Scientist: The target is a ChrR-like cupin domain-containing protein from Actinomycetes, possibly a single domain of it: MTETLGPPVGHVHSAALPWVTAGPVGLQVLRVSPDTWVVRNRFQAGFRLPKHKHTGGVHAYTFSGRWQYAEYGIDYVAGTFIYEPPGSIHTLTVQEDSDILFTIQGAFIEFDEQENISGIVDGESTLNAYYALCDASGIPRPEGILR

The starting design is a 70-residue minibinder: MRTEERRRERERIDRALRIILERLEDPEARQIVRFLIEGGVLTELNIRIVFRALDLEEYWEFVRKIIDAV

Folding the sequences together gives this model.
């Protein structure tokens, strides 16, 4: 009788993946598949991600810092786990330098102050931006990002 | 091979979205297509869920037909 393990389990240690920055946003990409993307963000205090809508679910875990979805007014600190259901809408604000893991399904849609669409982002677009920032910073593109 | 297949598919969908942009008349739907191209949101799955999330599913059949034809 032959046993199989199914598709292989992948792994990557996040310390092995370079961090890139775009202003107050640090980014590390751990996984990108067609429907899911996993990133770690380091946000500087004062950063604000404008109002945005997620098409899919989001899971977030805070390693350190203090930040909020401004509409709720709850401080998220180390050890906080968040589930954002599909269709959730919120504004991200950062009160202290924060380090957060996000698992994101689908895309998110950004809105301007007049509530017109101002941007749309998914996993592959984020991966391409990450690689572009690696290139611009003279950092070799990592090979270990899970797919 | 899978990386090359993914690149070809993304290029195909980019071409389809640019054709859709040329033909689509509704200003709101056109703006979504511009931001999909600009953002690099180039999978059929994610394009559909964006239209759904914005209550613009009425345009999906038109969009899908062009994606499939390219």
């Amino acid at each position: 009788m032959t046993e199989t393990l199914g598709p292989p389990v992948g792994h990557v240690h996040s310390a092995a993946l370079p961090w890139v920055t775009a202003g107050p946003v640090g980014l590390q990409v751990l996984r990108v598949s067609p429907d899911t993307w996993v990133v770690r963000n380091r946000f500087q205090a004062g950063f604000r991600l404008p109002k945005h809508k997620h098409t899919g679910g989001v899971h977030a875990y805070t390693f350190s810092g203090r930040w909020q979805y401004a509409e709720y007014g709850i401080d998220y600190v180390a050890g906080t786990f968040i589930y954002e259901p599909p269709g959730s809408i919120h504004t991200l604000t950062v009160q202290e330098d924060s380090d957060i893991l996000f698992t994101i399904q689908g895309a998110f849609i950004e809105f301007d102050e007049q509530e017109n669409i101002s941007g749309i982002v998914d996993g592959e677009s984020t991966l391409n931006a990450y690689y572009a920032l690696c290139d611009a910073s003279g950092i070799p593109r990592p090979e270990g990002i899970l797919r | 091979m899978r990386t090359e297949e993914r690149r070809r598919e993304r290029e195909r969908i980019d071409r389809a979205l640019r054709i859709i942009l040329e033909r689509l008349e509704d200003p709101e739907a056109r703006q979504i297509v511009r931001f999909l191209i600009e953002g690099g949101v180039l999978t059929e799955l994610n394009i559909r869920i964006v239209f759904r999330a914005l209550d613009l599913e009425e345009y999906w059949e038109f969009v899908r037909k062009i994606i499939d034809a390219v």

Where do they meet?

Colleague: Every structure and binding outcome here is computed, not measured. The site centres on the target's stretch from I117 to D122, much of it strand. The binder covers it with I32, F35 and L36 from helix 2, V41 from the following loop, and V50 and L54 from helix 3. Hydrogen bonds join binder G39, N46 and A53 to target S125, D122 and K53, respectively. Each trial is made from the best design so far, the template, and compared with it.

Scientist: The first trial pairs V41I with L45T. Binder V41 rests against target I120, V121 and D122, and L45 in helix 3 against target D35. What happens?

Colleague: The pair ranks lower, and the binder cannot be placed reliably. Isoleucine may crowd the loop, or threonine may cover too little surface, but the effects cannot be separated.

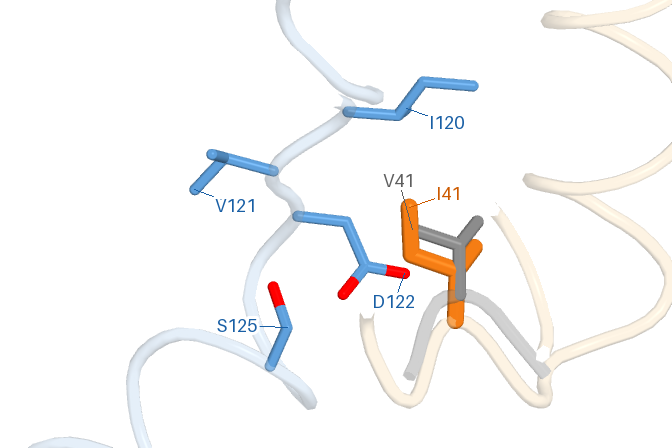
V41I beside target I120, V121, D122 and S125, with the old side chain gray, the new one orange and target residues blue. Here and below, any dashes link polar atoms that lie close in one sampled model; a bond that most other predictions lack is treated as absent in the text.

Scientist: What about L54Y? That helix 3 leucine lies against target I109 and I117.

Colleague: It is predicted to bind far worse, with no dependable model of the complex. The two isoleucines probably accommodate leucine more easily than a long aromatic side chain with a polar tip.

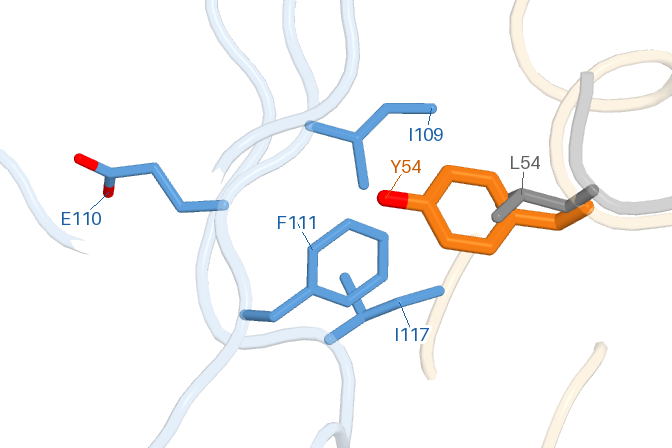
L54Y overlaid on the template's pose, with target I109, E110, F111 and I117.

Scientist: In the binder's loop, V41 meets target I120 through D122, while T43 just grazes D122. How do V41R and T43V fare together?

Colleague: They come out far behind in the prediction, and their contacts are uncertain. Arginine's charge seems ill suited to target I120 and V121, though this pair alone cannot assign the blame.

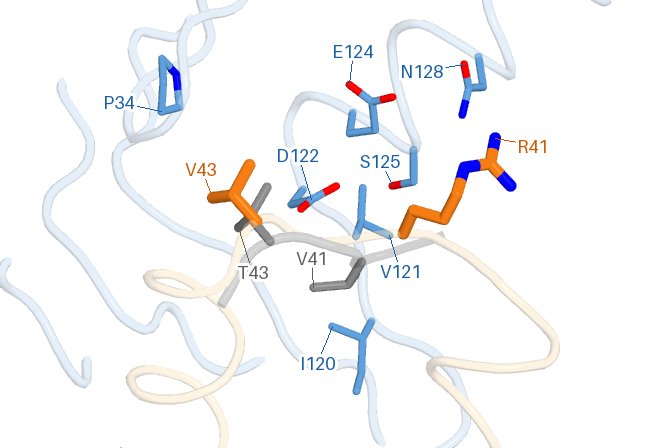
V41R and T43V near target P34, I120, V121 and D122.

Scientist: Binder A53 in helix 3 touches target T55, and its backbone hydrogen-bonds to target K53. What does A53G do?

Colleague: Predicted binding is reduced, and the binder's position becomes unclear. Glycine could still offer the backbone bond, so the likelier costs are the missing methyl group and a more flexible helix.

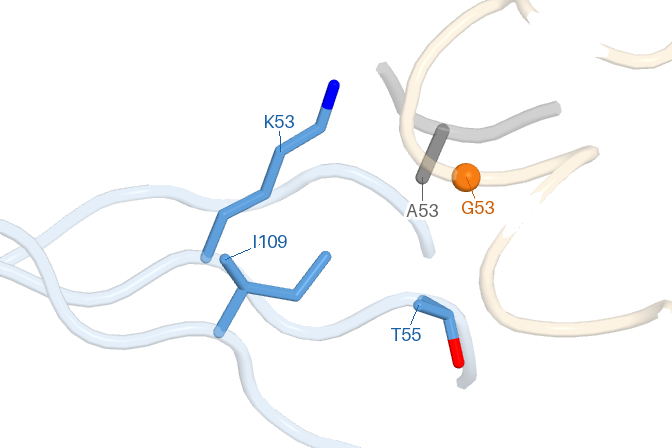
A53G with target K53, T55 and I109.

Scientist: And V41R alone, replacing the valine against target I120, V121 and D122?

Colleague: It ranks far lower, without a trustworthy bound arrangement. Arginine is therefore enough to cause a large setback without T43V. Burying a charge means stripping away its water, a cost this largely nonpolar patch probably cannot repay, even with target D122 nearby.

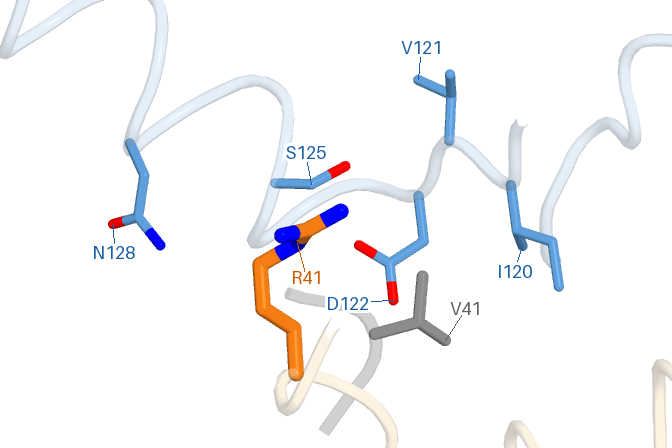
V41R among target I120, V121, D122, S125 and N128.

Scientist: In helix 3, L45 contacts target D35 and N46 hydrogen-bonds to target D122. What comes of L45Y with N46H?

Colleague: The modelled interface deteriorates sharply, leaving no reliable contacts to read. Two neighbouring rings may be hard to fit, or histidine may miss the hydrogen bond. Neither edit is isolated.

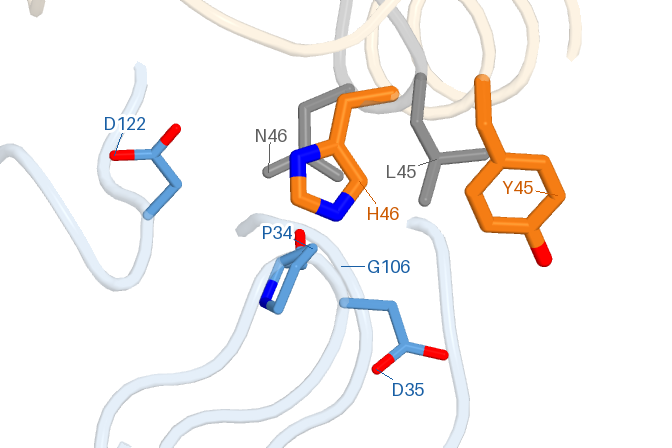
L45Y and N46H with target P34, D35, G106 and D122.

Scientist: Binder R6 in helix 1 sits close to another positive charge, target R147. How does R6L do?

Colleague: Predicted binding is essentially unchanged, so the template stays. Leucine removes the pairing of like charges and only brushes R147. Perhaps water already screens the repulsion, leaving little to gain.

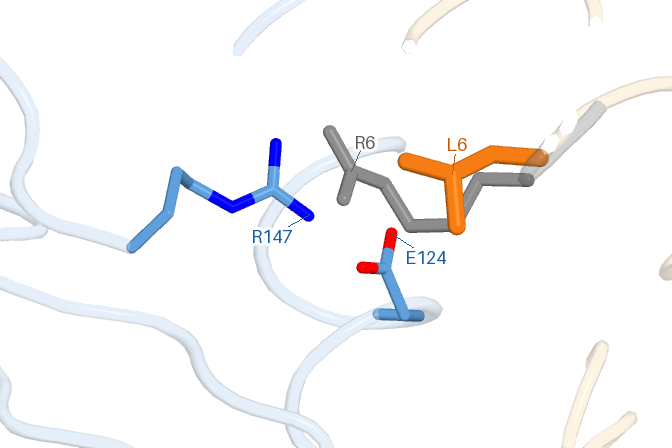
R6L near target E124 and R147.

Scientist: Next is I32K with L45Y. Binder I32 in helix 2 leans on target I117, and binder L45 on target D35.

Colleague: That variant is predicted to bind far worse and has no convincing placement. Lysine puts a charge where there was a hydrophobic contact, a plausible cost. But L45Y also appears in the earlier pair with N46H, so it could be responsible too.

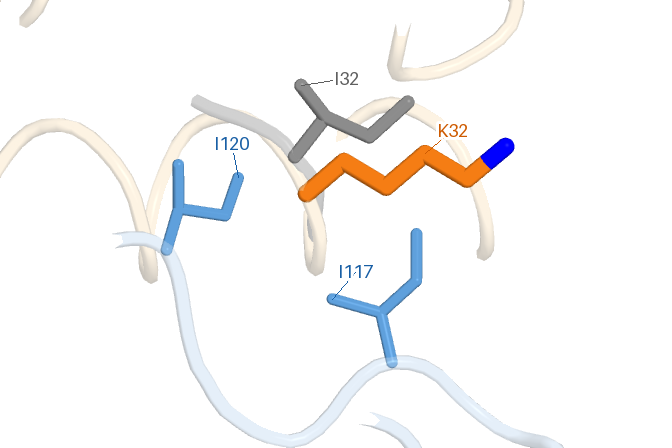
I32K overlaid on the template's pose, with target I117 and I120.

Scientist: What about T43S, at the loop threonine that grazes target D122?

Colleague: It ranks far higher and becomes the template. Serine still only grazes D122. Elsewhere, binder R6 is no longer close to target R147, and binder I49 loses its contact with target G106. These shifts do not explain so large a gain. Shedding threonine's methyl group may let the loop settle more comfortably.

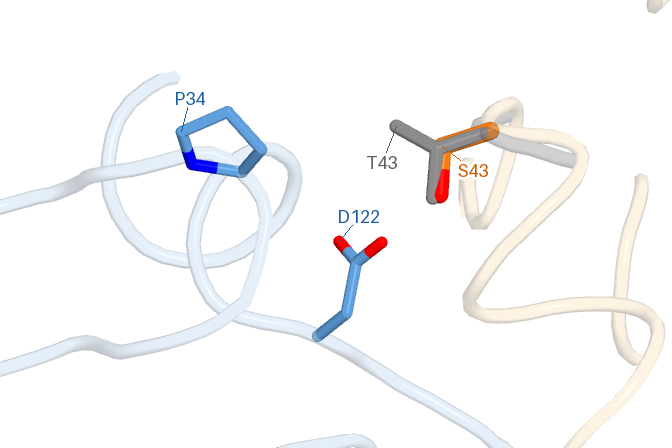
T43S with target P34 and D122.

Scientist: With S43 carried forward, what does G40H do? This loop glycine has only faint contact with target D122 and S125.

Colleague: Predicted binding is greatly reduced. Histidine keeps the same faint contacts, while binder R6 loses the packing against target E124 that it has in the template. The ring may be awkward for the loop to accommodate.

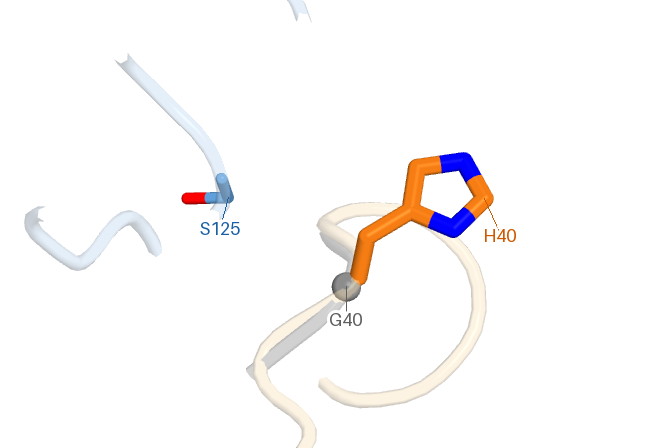
G40H beside target S125.

Scientist: And G40T, at that same glycine near target D122 and S125?

Colleague: It ranks about level with the template and is not kept. The light contacts persist, and binder R6 again loses its packing on target E124, so that loss alone cannot explain the histidine result. Glycine is apparently not essential here, and the replacement's size or shape may matter more.

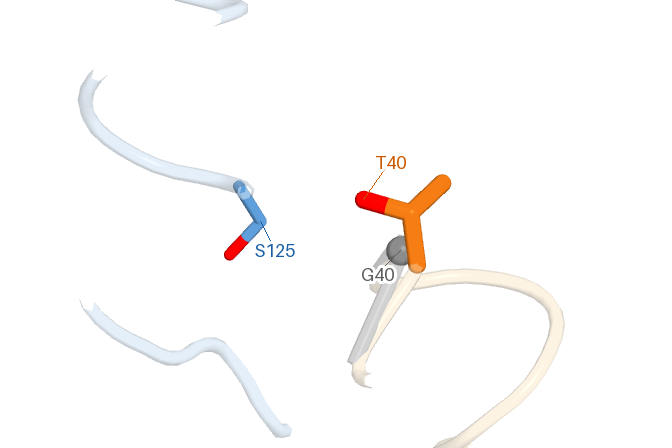
G40T beside target S125.

Scientist: Binder L36 in helix 2 presses against target I120. How does L36E fare?

Colleague: It falls far behind in the prediction, with no well-defined complex. Binder F35, V41 and V50 also gather around I120, so glutamate probably brings an unpaired charge into a hydrophobic cluster.

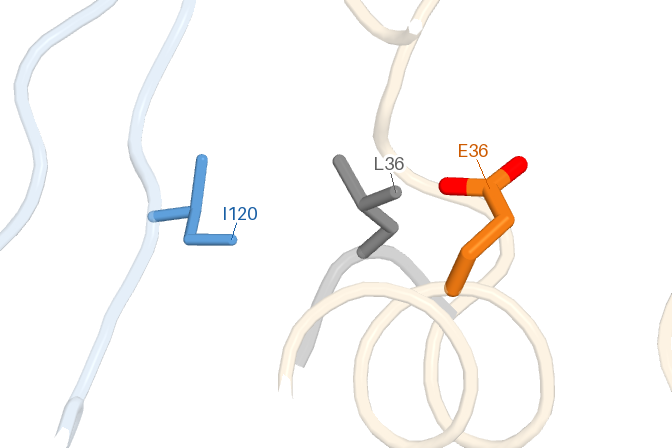
L36E with target I120.

Scientist: In helix 1, R10 lies along target E124 and forms a salt bridge with it. What happens with R10L?

Colleague: The modelled interface deteriorates greatly. Leucine still touches E124 but cannot form the salt bridge. Binder G39 also loses its hydrogen bond to target S125, and binder R6 is again near target R147. A new hydrogen bond from binder S43 to the backbone of target P34, and a contact from binder N46 to target G106, do not compensate. The charge pair seems to matter more than the packing.

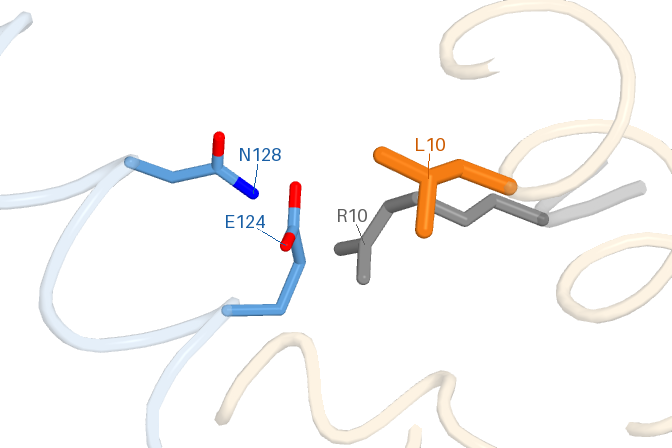
R10L with target E124 and N128.

Scientist: How about S43K with N46Y? Binder S43 skims target D122, and binder N46 hydrogen-bonds to it.

Colleague: Together they rank far lower, and no binding mode is well supported. Lysine might be expected to suit a nearby aspartate, but both replacements are much larger and may overfill this spot. Either could be the cause.

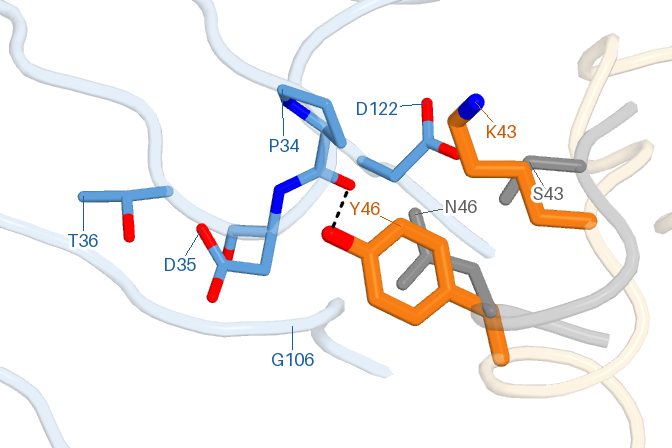
S43K and N46Y with target P34, D35, T36, G106 and D122.

Scientist: What does V41E do, at the loop valine against target I120, V121 and D122?

Colleague: It is predicted to bind far worse, with its contacts unresolved. Repulsion from D122 could contribute, but positive arginine also fares badly here. The simpler inference is that the position favors a compact, nonpolar side chain.

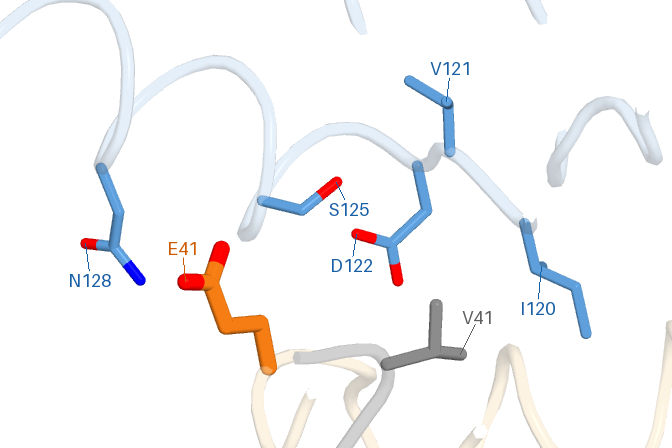
V41E among target I120, V121, D122, S125 and N128.

Scientist: Binder F35 in helix 2 spans target I117, S118, G119 and I120. What about F35L?

Colleague: Predicted binding is improved, and L35 joins S43 in the template. Leucine gives up G119 but keeps the other contacts, and binder I32 now reaches target I120. The smaller side chain may let the helix sit more snugly on the strand while staying hydrophobic.

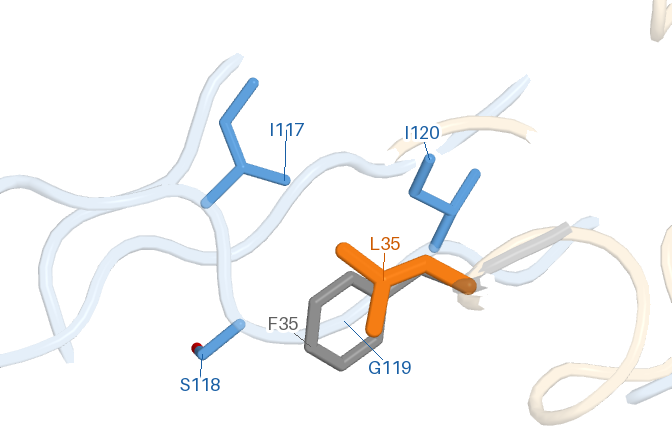
F35L along target I117, S118, G119 and I120.

Scientist: And I32V with N46I? Binder I32 now touches target I117 and I120, while binder N46 hydrogen-bonds to target D122.

Colleague: The pair comes out ahead in the prediction, and both edits are kept. Valine only brushes the two isoleucines, while I46 trades the hydrogen bond for packing against target G106 and D122. Binder Q31 gains a hydrogen bond to the backbone of target I117, binder L35 reaches target G119, and binder L45 reaches target P34. Binder G39 loses its bond to target S125. A small resettling of the interface may outweigh the lost bonds, but neither edit can take the credit alone.

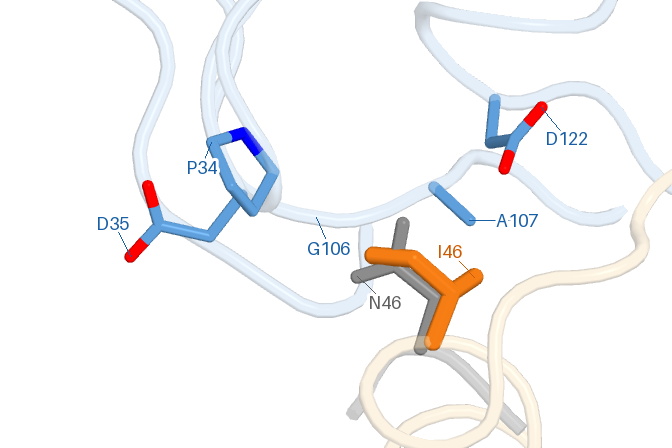
N46I with target P34, D35, G106, A107 and D122.

Scientist: Which design is best overall?

Colleague: The one carrying I32V, F35L, T43S and N46I. It ranks far higher than the start, and its interface is predicted with confidence. Its sequence is: MRTEERRRERERIDRALRIILERLEDPEARQVVRLLIEGGVLSELIIRIVFRALDLEEYWEFVRKIIDAV

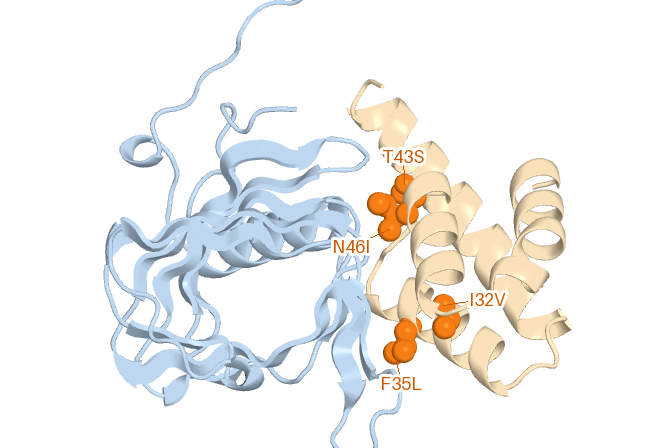
The whole final complex, with the target pale blue, the binder pale orange and side chains that differ from the start as orange spheres.

Scientist: So what does this target want from a binder?

Colleague: The predictions favor modestly sized aliphatic side chains over the target's hydrophobic strand: binder L35, L36, V41 and V50 around target I120, and binder L54 against target I109 and I117. Leucine is preferred to phenylalanine at binder position 35, and serine to threonine at 43. Isoleucine at 46 is favored together with valine at 32, while the neighbouring L45 covers target P34 and D35.

Around that core, the best model has salt bridges from binder R6 and R10 to target E124, with the stronger evidence for R10. It also has hydrogen bonds from binder Q31 to the backbone of target I117, and from the backbone of binder A53 to target K53.

On the binder, the predictions argue against glutamate at 36, either charge at 41, histidine at 40, glycine at 53, tyrosine at 54 and removing the charge at 10. Lysine at 32 or 43 and rings at 45 or 46 are suspect too, although that evidence comes only from paired edits.